# Nanobody mutations against a bacterial SCP2 domain-containing protein

A proline set in a helix marks the site on this target, a bacterial SCP2 domain-containing protein. Around it lie leucine, isoleucine and valine side chains, several charged residues and a short stretch of strand.

Target sequence: MAEFLSSEWISALNEAAVSHSGLKEISLTTELTLGYRITDGPSWGLTVNKGKVSVYSGTDDAENVWFTTNRSTALKIANGTEDPLEAIIAGKLEIGGDPRVLVEQHDLFKGLGDVFASCRPD

Starting nanobody (VHH): QVQLQESGGGLVQAGGSLRLSCAASGRTSGTFIQGWFRQAPGKEREFVAAVIVINGSTYNADSVKGRFTISRDNAKNTVSLQMNSLKPEDTAVYYCAALASVDETGIWRWYWGQGTQVTVSS

Computed backbone of the complex, before any changes:
Amino acid sequence: MAEFLSSEWISALNEAAVSHSGLKEISLTTELTLGYRITDGPSWGLTVNKGKVSVYSGTDDAENVWFTTNRSTALKIANGTEDPLEAIIAGKLEIGGDPRVLVEQHDLFKGLGDVFASCRPD
Amino acid sequence: QVQLQESGGGLVQAGGSLRLSCAASGRTSGTFIQGWFRQAPGKEREFVAAVIVINGSTYNADSVKGRFTISRDNAKNTVSLQMNSLKPEDTAVYYCAALASVDETGIWRWYWGQGTQVTVSS
Repeated sequence: MAEFLSSEWISALNEAAVSHSGLKEISLTTELTLGYRITDGPSWGLTVNKGKVSVYSGTDDAENVWFTTNRSTALKIANGTEDPLEAIIAGKLEIGGDPRVLVEQHDLFKGLGDVFASCRPD
Repeated sequence: QVQLQESGGGLVQAGGSLRLSCAASGRTSGTFIQGWFRQAPGKEREFVAAVIVINGSTYNADSVKGRFTISRDNAKNTVSLQMNSLKPEDTAVYYCAALASVDETGIWRWYWGQGTQVTVSS
């Protein structure tokens, strides 16, 4: 398996997201650029554009919403042992932009969890 | 923008109950999360319980599940924490907290009350 936050992991995640039919379906009306800003590792993000999901490396100024956290918490989110909303509530994850997207787009974040599970990092 | 004031702390014997209240005033329409954190001497502040304002969903830390109940009165912008079956380990300063928008520009911050002492004697 690809190392967490590696370029290979990002590429695998992008391939999984593009081919995930459920994620495409639940994102048909969504426009969102979501960043994962990692304080002690490589940052990355994803863009959802009305059923088209793509994953990118680095940080993008166009991000509407972003999470700021360390590598350890990010790994827990990626492997499904930490929910982003609960992490924000507990103070483990800082959010930028409008946090109401986490509730309004709950199904999207659930679908992203499925994509993460298909690329489970070490 | 939002102002938070706790009440209801005090001294109680183990096995007893207390009810904390938190009144929110000022700009309350931009609130996403209201909740409670606590800090015991020599320990870091930890999450206790929270409610998501827009849908009423509640979250509790594992250490207080089944003993503490958070509730919100939307009309009064008041959050309460019913604490039952109190243990000496629950001794801490309890802080009311809210994740709320600063204004309509999309900046969201945690706001904190002054804290109220809860002491549980054995």

All structures and changes in binding described here are computed predictions, not measurements. Numbering is sequential along each chain and follows no antibody scheme. Each round mutates the baseline, the best binder so far.

## Round 1: N55->Y and W110->F

Binder N55 in CDR2 touches target V103, and binder W110 in CDR3 rests against target I89. With both mutations, predicted binding deteriorates sharply versus the baseline. The variant cannot be placed reliably on the target, so no contacts explain the loss.

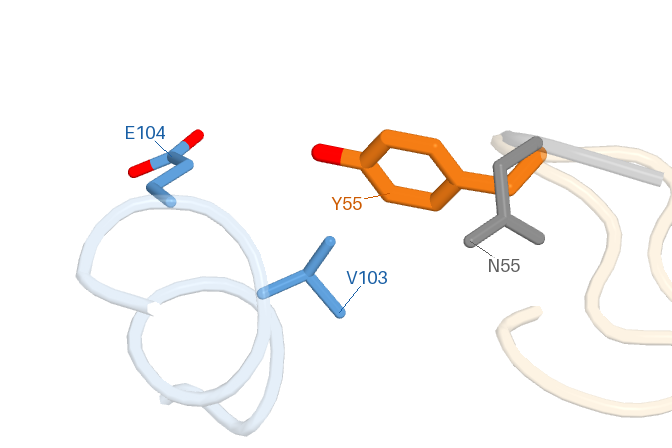
N55->Y beside target V103 and E104, with the old side chain gray, the new one orange and target residues blue. The close-ups each come from a single predicted structure, whose polar contacts are dashed; the text goes by what most predictions agree on, which may be fewer bonds.

## Round 2: F32->W and I52->T

Binder F32 in CDR1 spans target L85, P99, R100 and V103, while binder I52 in CDR2 meets target L85. The resulting nanobody is predicted to bind far more loosely than the baseline. Its placement is uncertain. Tryptophan may crowd the patch, or threonine may offer too little nonpolar surface.

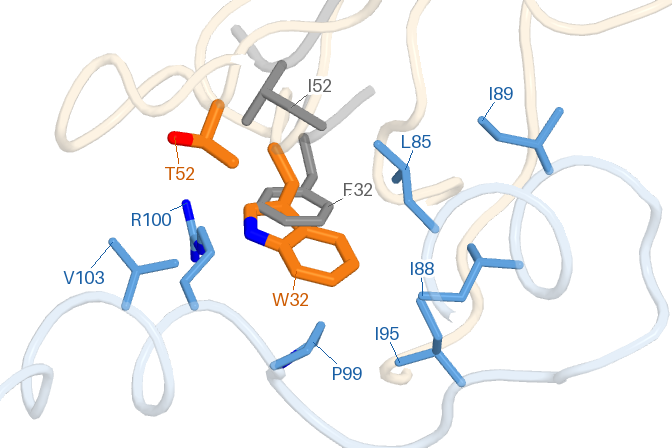
F32->W and I52->T among target residues including L85, P99, R100 and V103.

## Round 3: F32->E and Y59->A

Two binder rings go: F32, from the patch around target P99, and Y59 of CDR2, from target L85, E86 and I89. This variant is expected to bind about as avidly as the baseline, which stays. It docks differently, with binder E32 on target P99 and binder A59 on target H106, so the tie says little about the rings' value in the original pose.

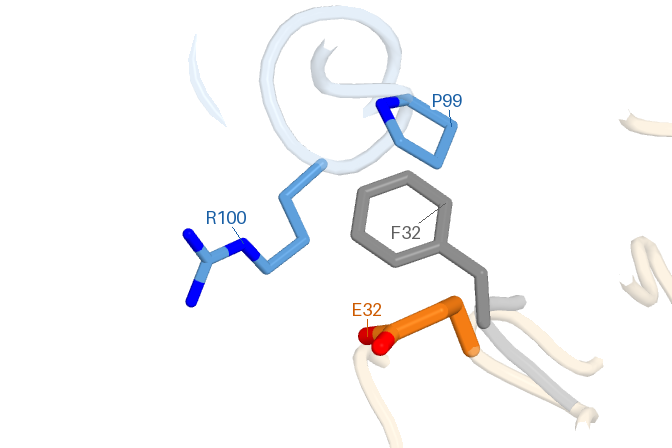
F32->E near target P99 and R100, with the old binder laid onto the new pose.

## Round 4: F32->L and I54->Y

Binder F32 bridges target L85 and the P99 helix, where binder I54 of CDR2 touches target V103. Predicted binding is impaired in this variant. Binder L32 keeps target P99, R100 and V103, while binder Y54 moves to target E104 and binder I52 to target V103. Binder positions 32 and 52 both leave target L85, a plausible cost.

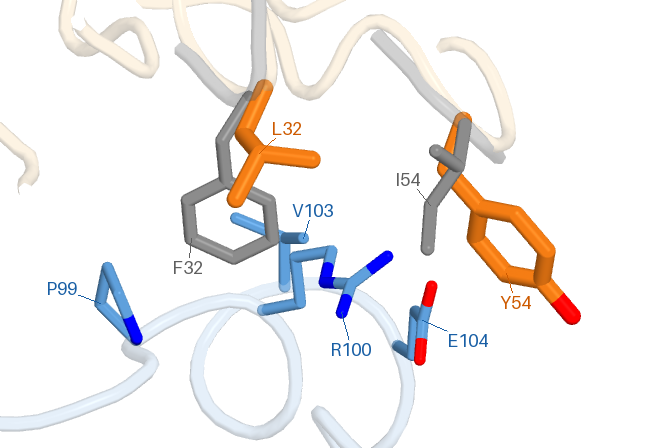
F32->L and I54->Y near target P99, R100, V103 and E104, with the old binder laid onto the new pose.

## Round 5: N55->L and Y59->M

Binder N55 sits on target V103, and binder Y59 lies across target L85, E86 and I89. With these mutations, modelled binding deteriorates. Binder L55 keeps its partner, but binder M59 and I52 lose target L85. New contacts, from binder I33 to target I89 and binder W108 to target G97, apparently fail to compensate.

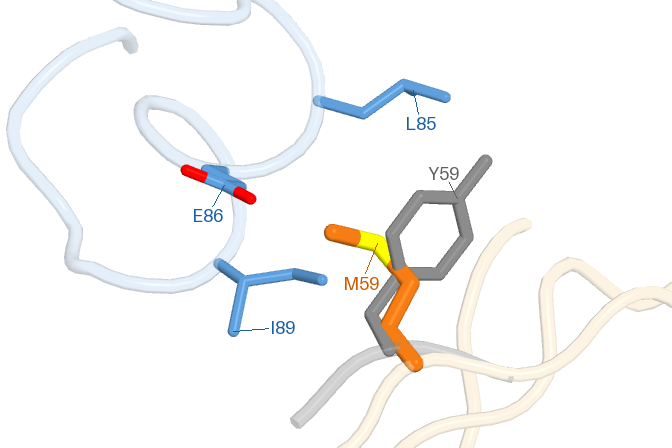
Y59->M beside target L85, E86 and I89.

## Round 6: L99->V and W108->I

In CDR3, binder L99 grazes target I88 and I95, and binder W108 covers target D98, P99 and R100. The result is predicted to be a much looser binder than the baseline. No dependable pose emerges. Losing the broad aromatic face may matter, but neither mutation is tested alone.

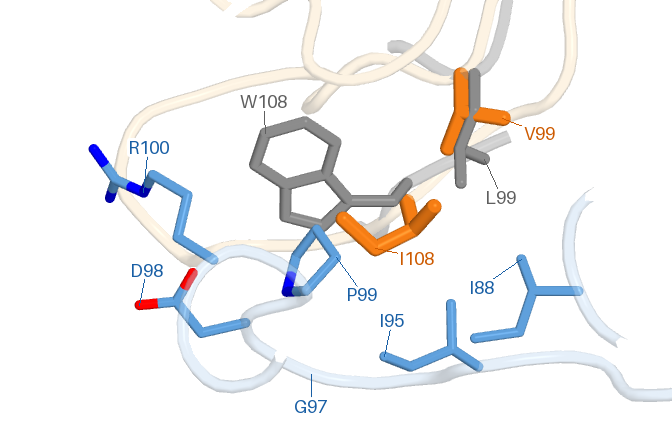
W108->I and L99->V near target I88, I95 and G97 through R100.

## Round 7: F32->V and Y59->L

Binder F32 and Y59, which share target L85 among their contacts, both become aliphatic. This nanobody is expected to bind far less avidly than the baseline. Its position is unresolved, though smaller side chains may be unable to span the helical surface as the rings do.

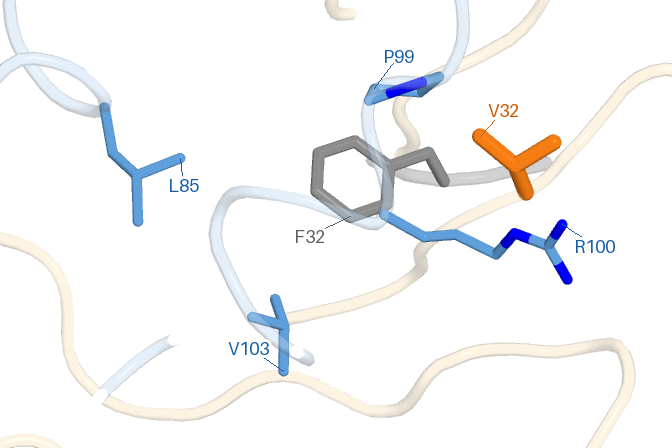
F32->V with target L85, P99, R100 and V103.

## Round 8: F32->W and N55->G

Binder F32 occupies the patch around target P99 and shares target V103 with binder N55. Predicted binding is severely impaired, and there is no trustworthy docking. Both designs with tryptophan at binder position 32 fare badly, which suggests crowding, although each carries a second mutation.

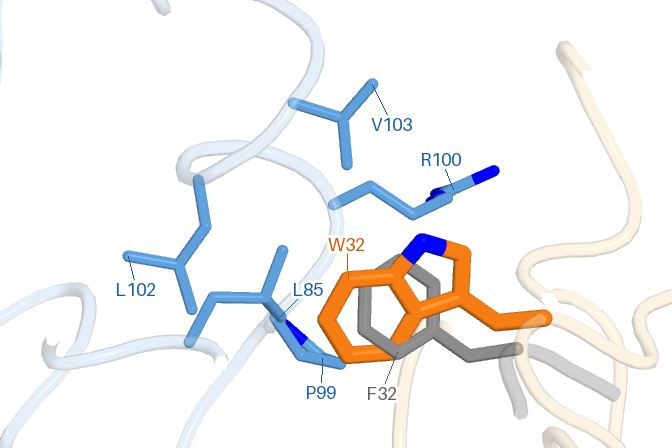
F32->W with target L85, P99, R100, L102 and V103.

## Round 9: F32->M and I54->T

Binder F32 and I54 both touch target V103, and the ring also reaches target L85, P99 and R100. With this pair, computed binding weakens. Binder M32 retains only target P99 and R100, and binder T54 just brushes target V103. Binder I52 loses target L85, while binder F37 gains target A90. Thinner hydrophobic coverage is the likely cost.

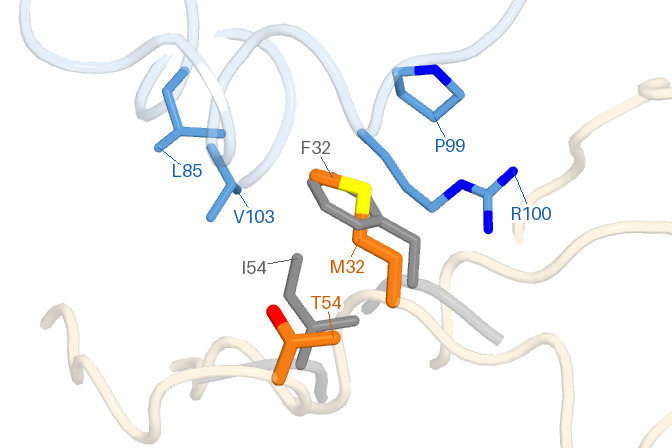
F32->M and I54->T with target L85, P99, R100 and V103.

## Round 10: N55->R and Y59->D

Charges replace binder N55, on target V103, and binder Y59, on target L85, E86 and I89. The resulting nanobody is predicted to bind much more loosely than the baseline. No reliable contacts are available, but aspartate could be repelled by target E86 and would suit its nonpolar neighbors poorly.

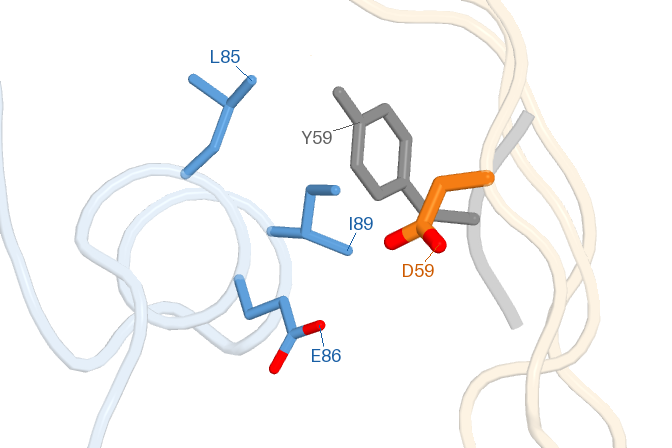
Y59->D beside target L85, E86 and I89.

## Round 11: A50->M and I52->M

In CDR2, binder A50 skims target I89 and binder I52 contacts target L85. The double methionine variant is expected to bind far less avidly. Binder M50 reaches target L85 and I89, M52 shifts to target V103, and binder I54 gains target E104. Binder W108 trades target D98 for a hydrogen bond to the target G97 backbone. These contacts do not explain so large a loss.

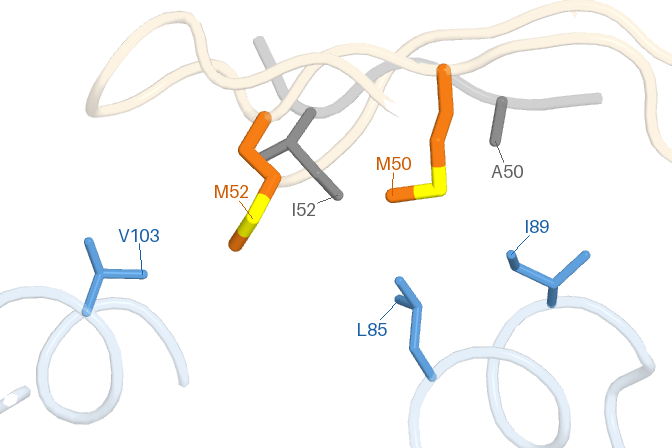
I52->M and A50->M with target L85, I89 and V103.

## Round 12: N55->P and L99->S

Binder N55 contacts target V103, and binder L99 lies just within reach of target I88 and I95. Modelled binding is heavily impaired. The variant has no settled placement. Proline might distort CDR2, but its effect cannot be separated from the serine's.

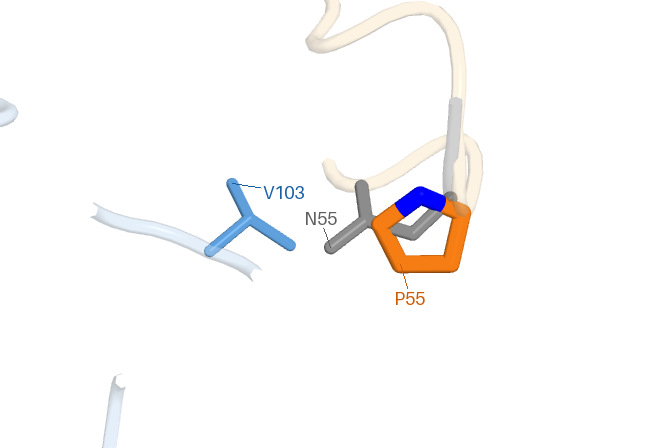
N55->P near target V103, with the variant laid onto the earlier design's pose.

## Round 13: I33->F and G106->F

Binder I33 in CDR1 lightly touches target I88 and I89, as binder G106 in CDR3 does target G97. With two added rings, predicted binding deteriorates. Binder F33 meets target L85 and I89. Binder F106 meets target G97 and D98, forming a backbone hydrogen bond with the former. Binder W108 also bonds to target G97 but loses target R100. The mostly richer contacts leave the decline unexplained.

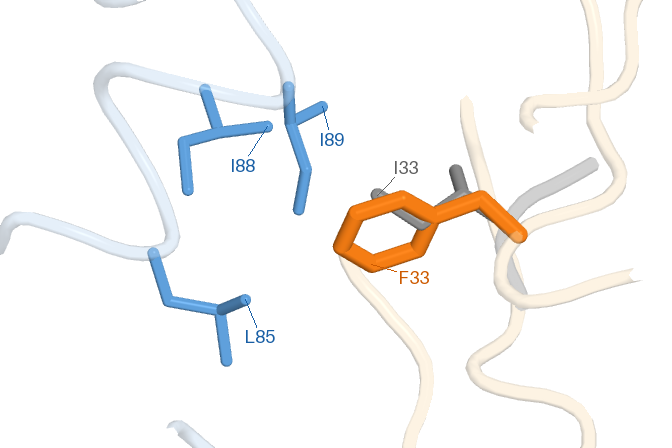
I33->F beside target L85, I88 and I89.

## Round 14: I54->L and L99->N

Binder I54 touches only target V103, and binder L99 grazes target I88 and I95. The result is predicted to be a tighter binder, and both mutations pass into the baseline.

Binder L54 reaches target R100, V103 and E104, while binder N99 stays marginal. Binder F32 exchanges target R100 for L102, and binder I107 meets target E94. Binder W108 leaves target D98 and R100 and forms a backbone hydrogen bond with target I95. Leucine's branching may fit the helix better, and CDR3 seems to settle along the target strand, but neither mutation can be credited alone.

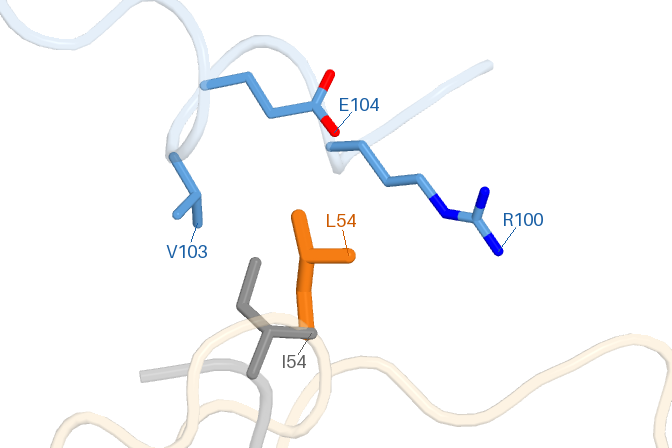
I54->L with target R100, V103 and E104.

## Round 15: F32->Y and G106->A

Binder F32 now sits among target L85, P99, L102 and V103, and binder G106 bonds backbone to backbone with target G97. This variant is expected to bind less avidly than the baseline. Binder A106 keeps that bond and adds contact there, but binder Y32 loses target L85 and V103. A hydroxyl may be unwelcome in so nonpolar a patch.

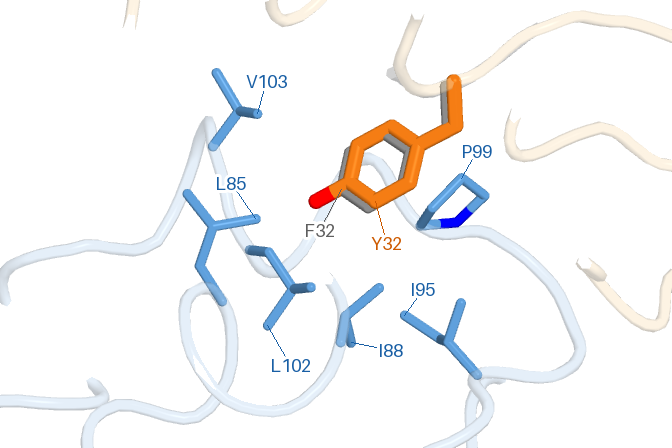
F32->Y among target residues including L85, P99, L102 and V103.

## Round 16: G106->D and R109->K

Binder G106 hydrogen-bonds to target G97, and binder R109 in CDR3 forms a salt bridge with target E94. Predicted binding is impaired. Both interactions survive, and binder D106 adds contact with target W66 and G97, so the contacts give no clear cause. The loop may prefer glycine's flexibility.

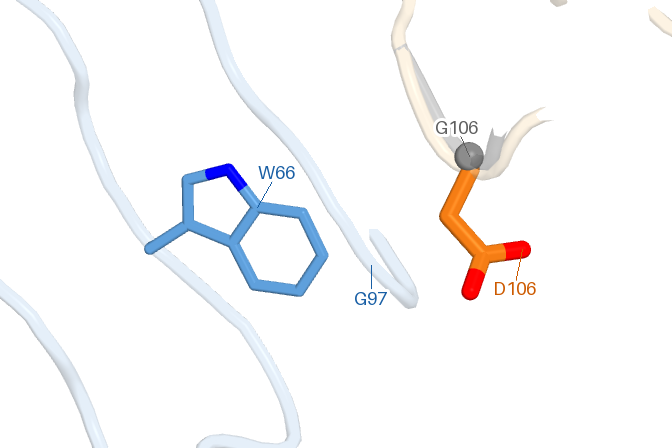
G106->D beside target W66 and G97.

## Round 17: T31->I and W108->Y

Binder T31 in CDR1 has no lasting target contact. Binder W108 lies against target I95, G96 and P99 and hydrogen-bonds to the backbones of target I95 and G97. With these mutations, predicted binding improves, and the variant becomes the baseline.

Binder Y108 keeps the backbone bond to target I95 and still touches target I95 and P99. Binder I31 finds no steady partner, and binder W110 loses target I89. The contacts do not account for the gain. A smaller ring may sit more easily by the strand, or isoleucine may help shape CDR1.

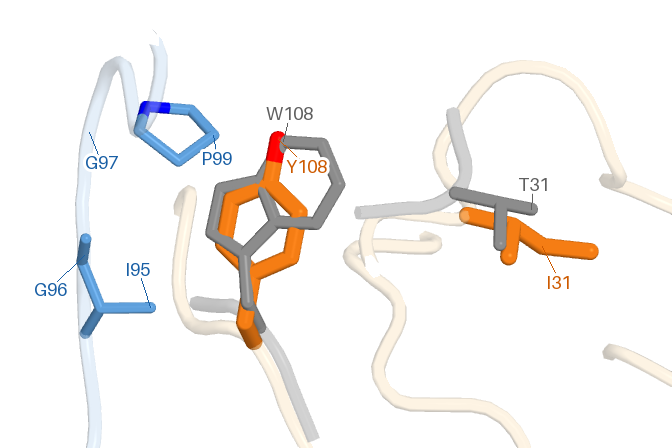
W108->Y and T31->I, shown with target I95, G96, G97 and P99.

## Round 18: A50->G and R109->Y

Binder A50 skims target I89, and binder R109 pairs with target E94. The resulting nanobody is predicted to bind far more loosely, so the baseline stays. Binder G50 has no stable contact, and binder Y109 only brushes target E94. Binder Y59 loses target E86, and binder W110 shifts from target I88 to I89. The missing salt bridge is a likely cause, though glycine may also loosen CDR2.

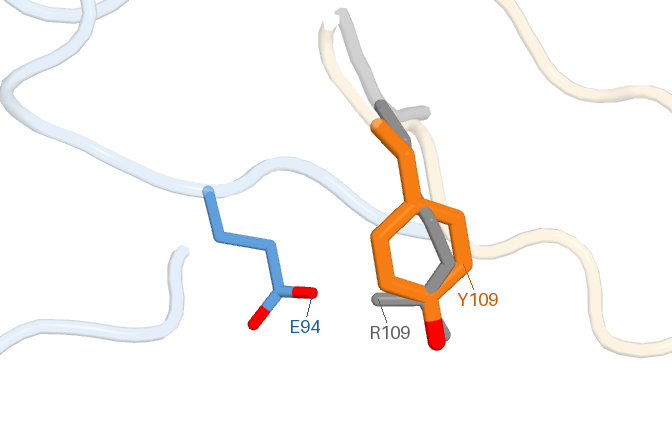
R109->Y beside target E94.

## The design with T31->I, I54->L, L99->N and W108->Y

The best design overall comes from round 17. It is predicted to bind far better than the starting nanobody, and its interface is modelled with confidence.

Final sequence: QVQLQESGGGLVQAGGSLRLSCAASGRTSGIFIQGWFRQAPGKEREFVAAVIVLNGSTYNADSVKGRFTISRDNAKNTVSLQMNSLKPEDTAVYYCAANASVDETGIYRWYWGQGTQVTVSS

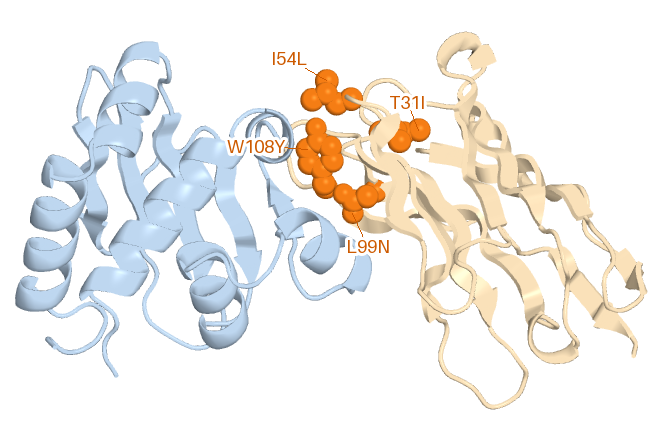
The whole final complex, with the target pale blue, the binder pale orange and side chains that differ from the start as orange spheres.

## What this target wants from a binder

On the helices, the predictions favor well-fitted nonpolar side chains. Binder F32 spans target L85, P99, L102 and V103, and binder Y59 covers target L85, E86 and I89. Binder L54 and N55 meet target V103, binder I33 and W110 meet target I88, and binder F47 in the framework meets target I89.

Along the strand, they favor backbone pairing, binder G106 with target G97 and binder Y108 with target I95. An aromatic ring at binder position 108 and an arginine at 109, facing target E94, accompany that pairing.

The predictions generally disfavor replacing binder F32 or Y59, withdrawing from target L85, or giving up the salt bridge. Designs with added bulk at binder positions 33, 50 or 106 also fare worse, despite extra contacts. Because every mutation is tested in a pair, these preferences for single positions remain inferences.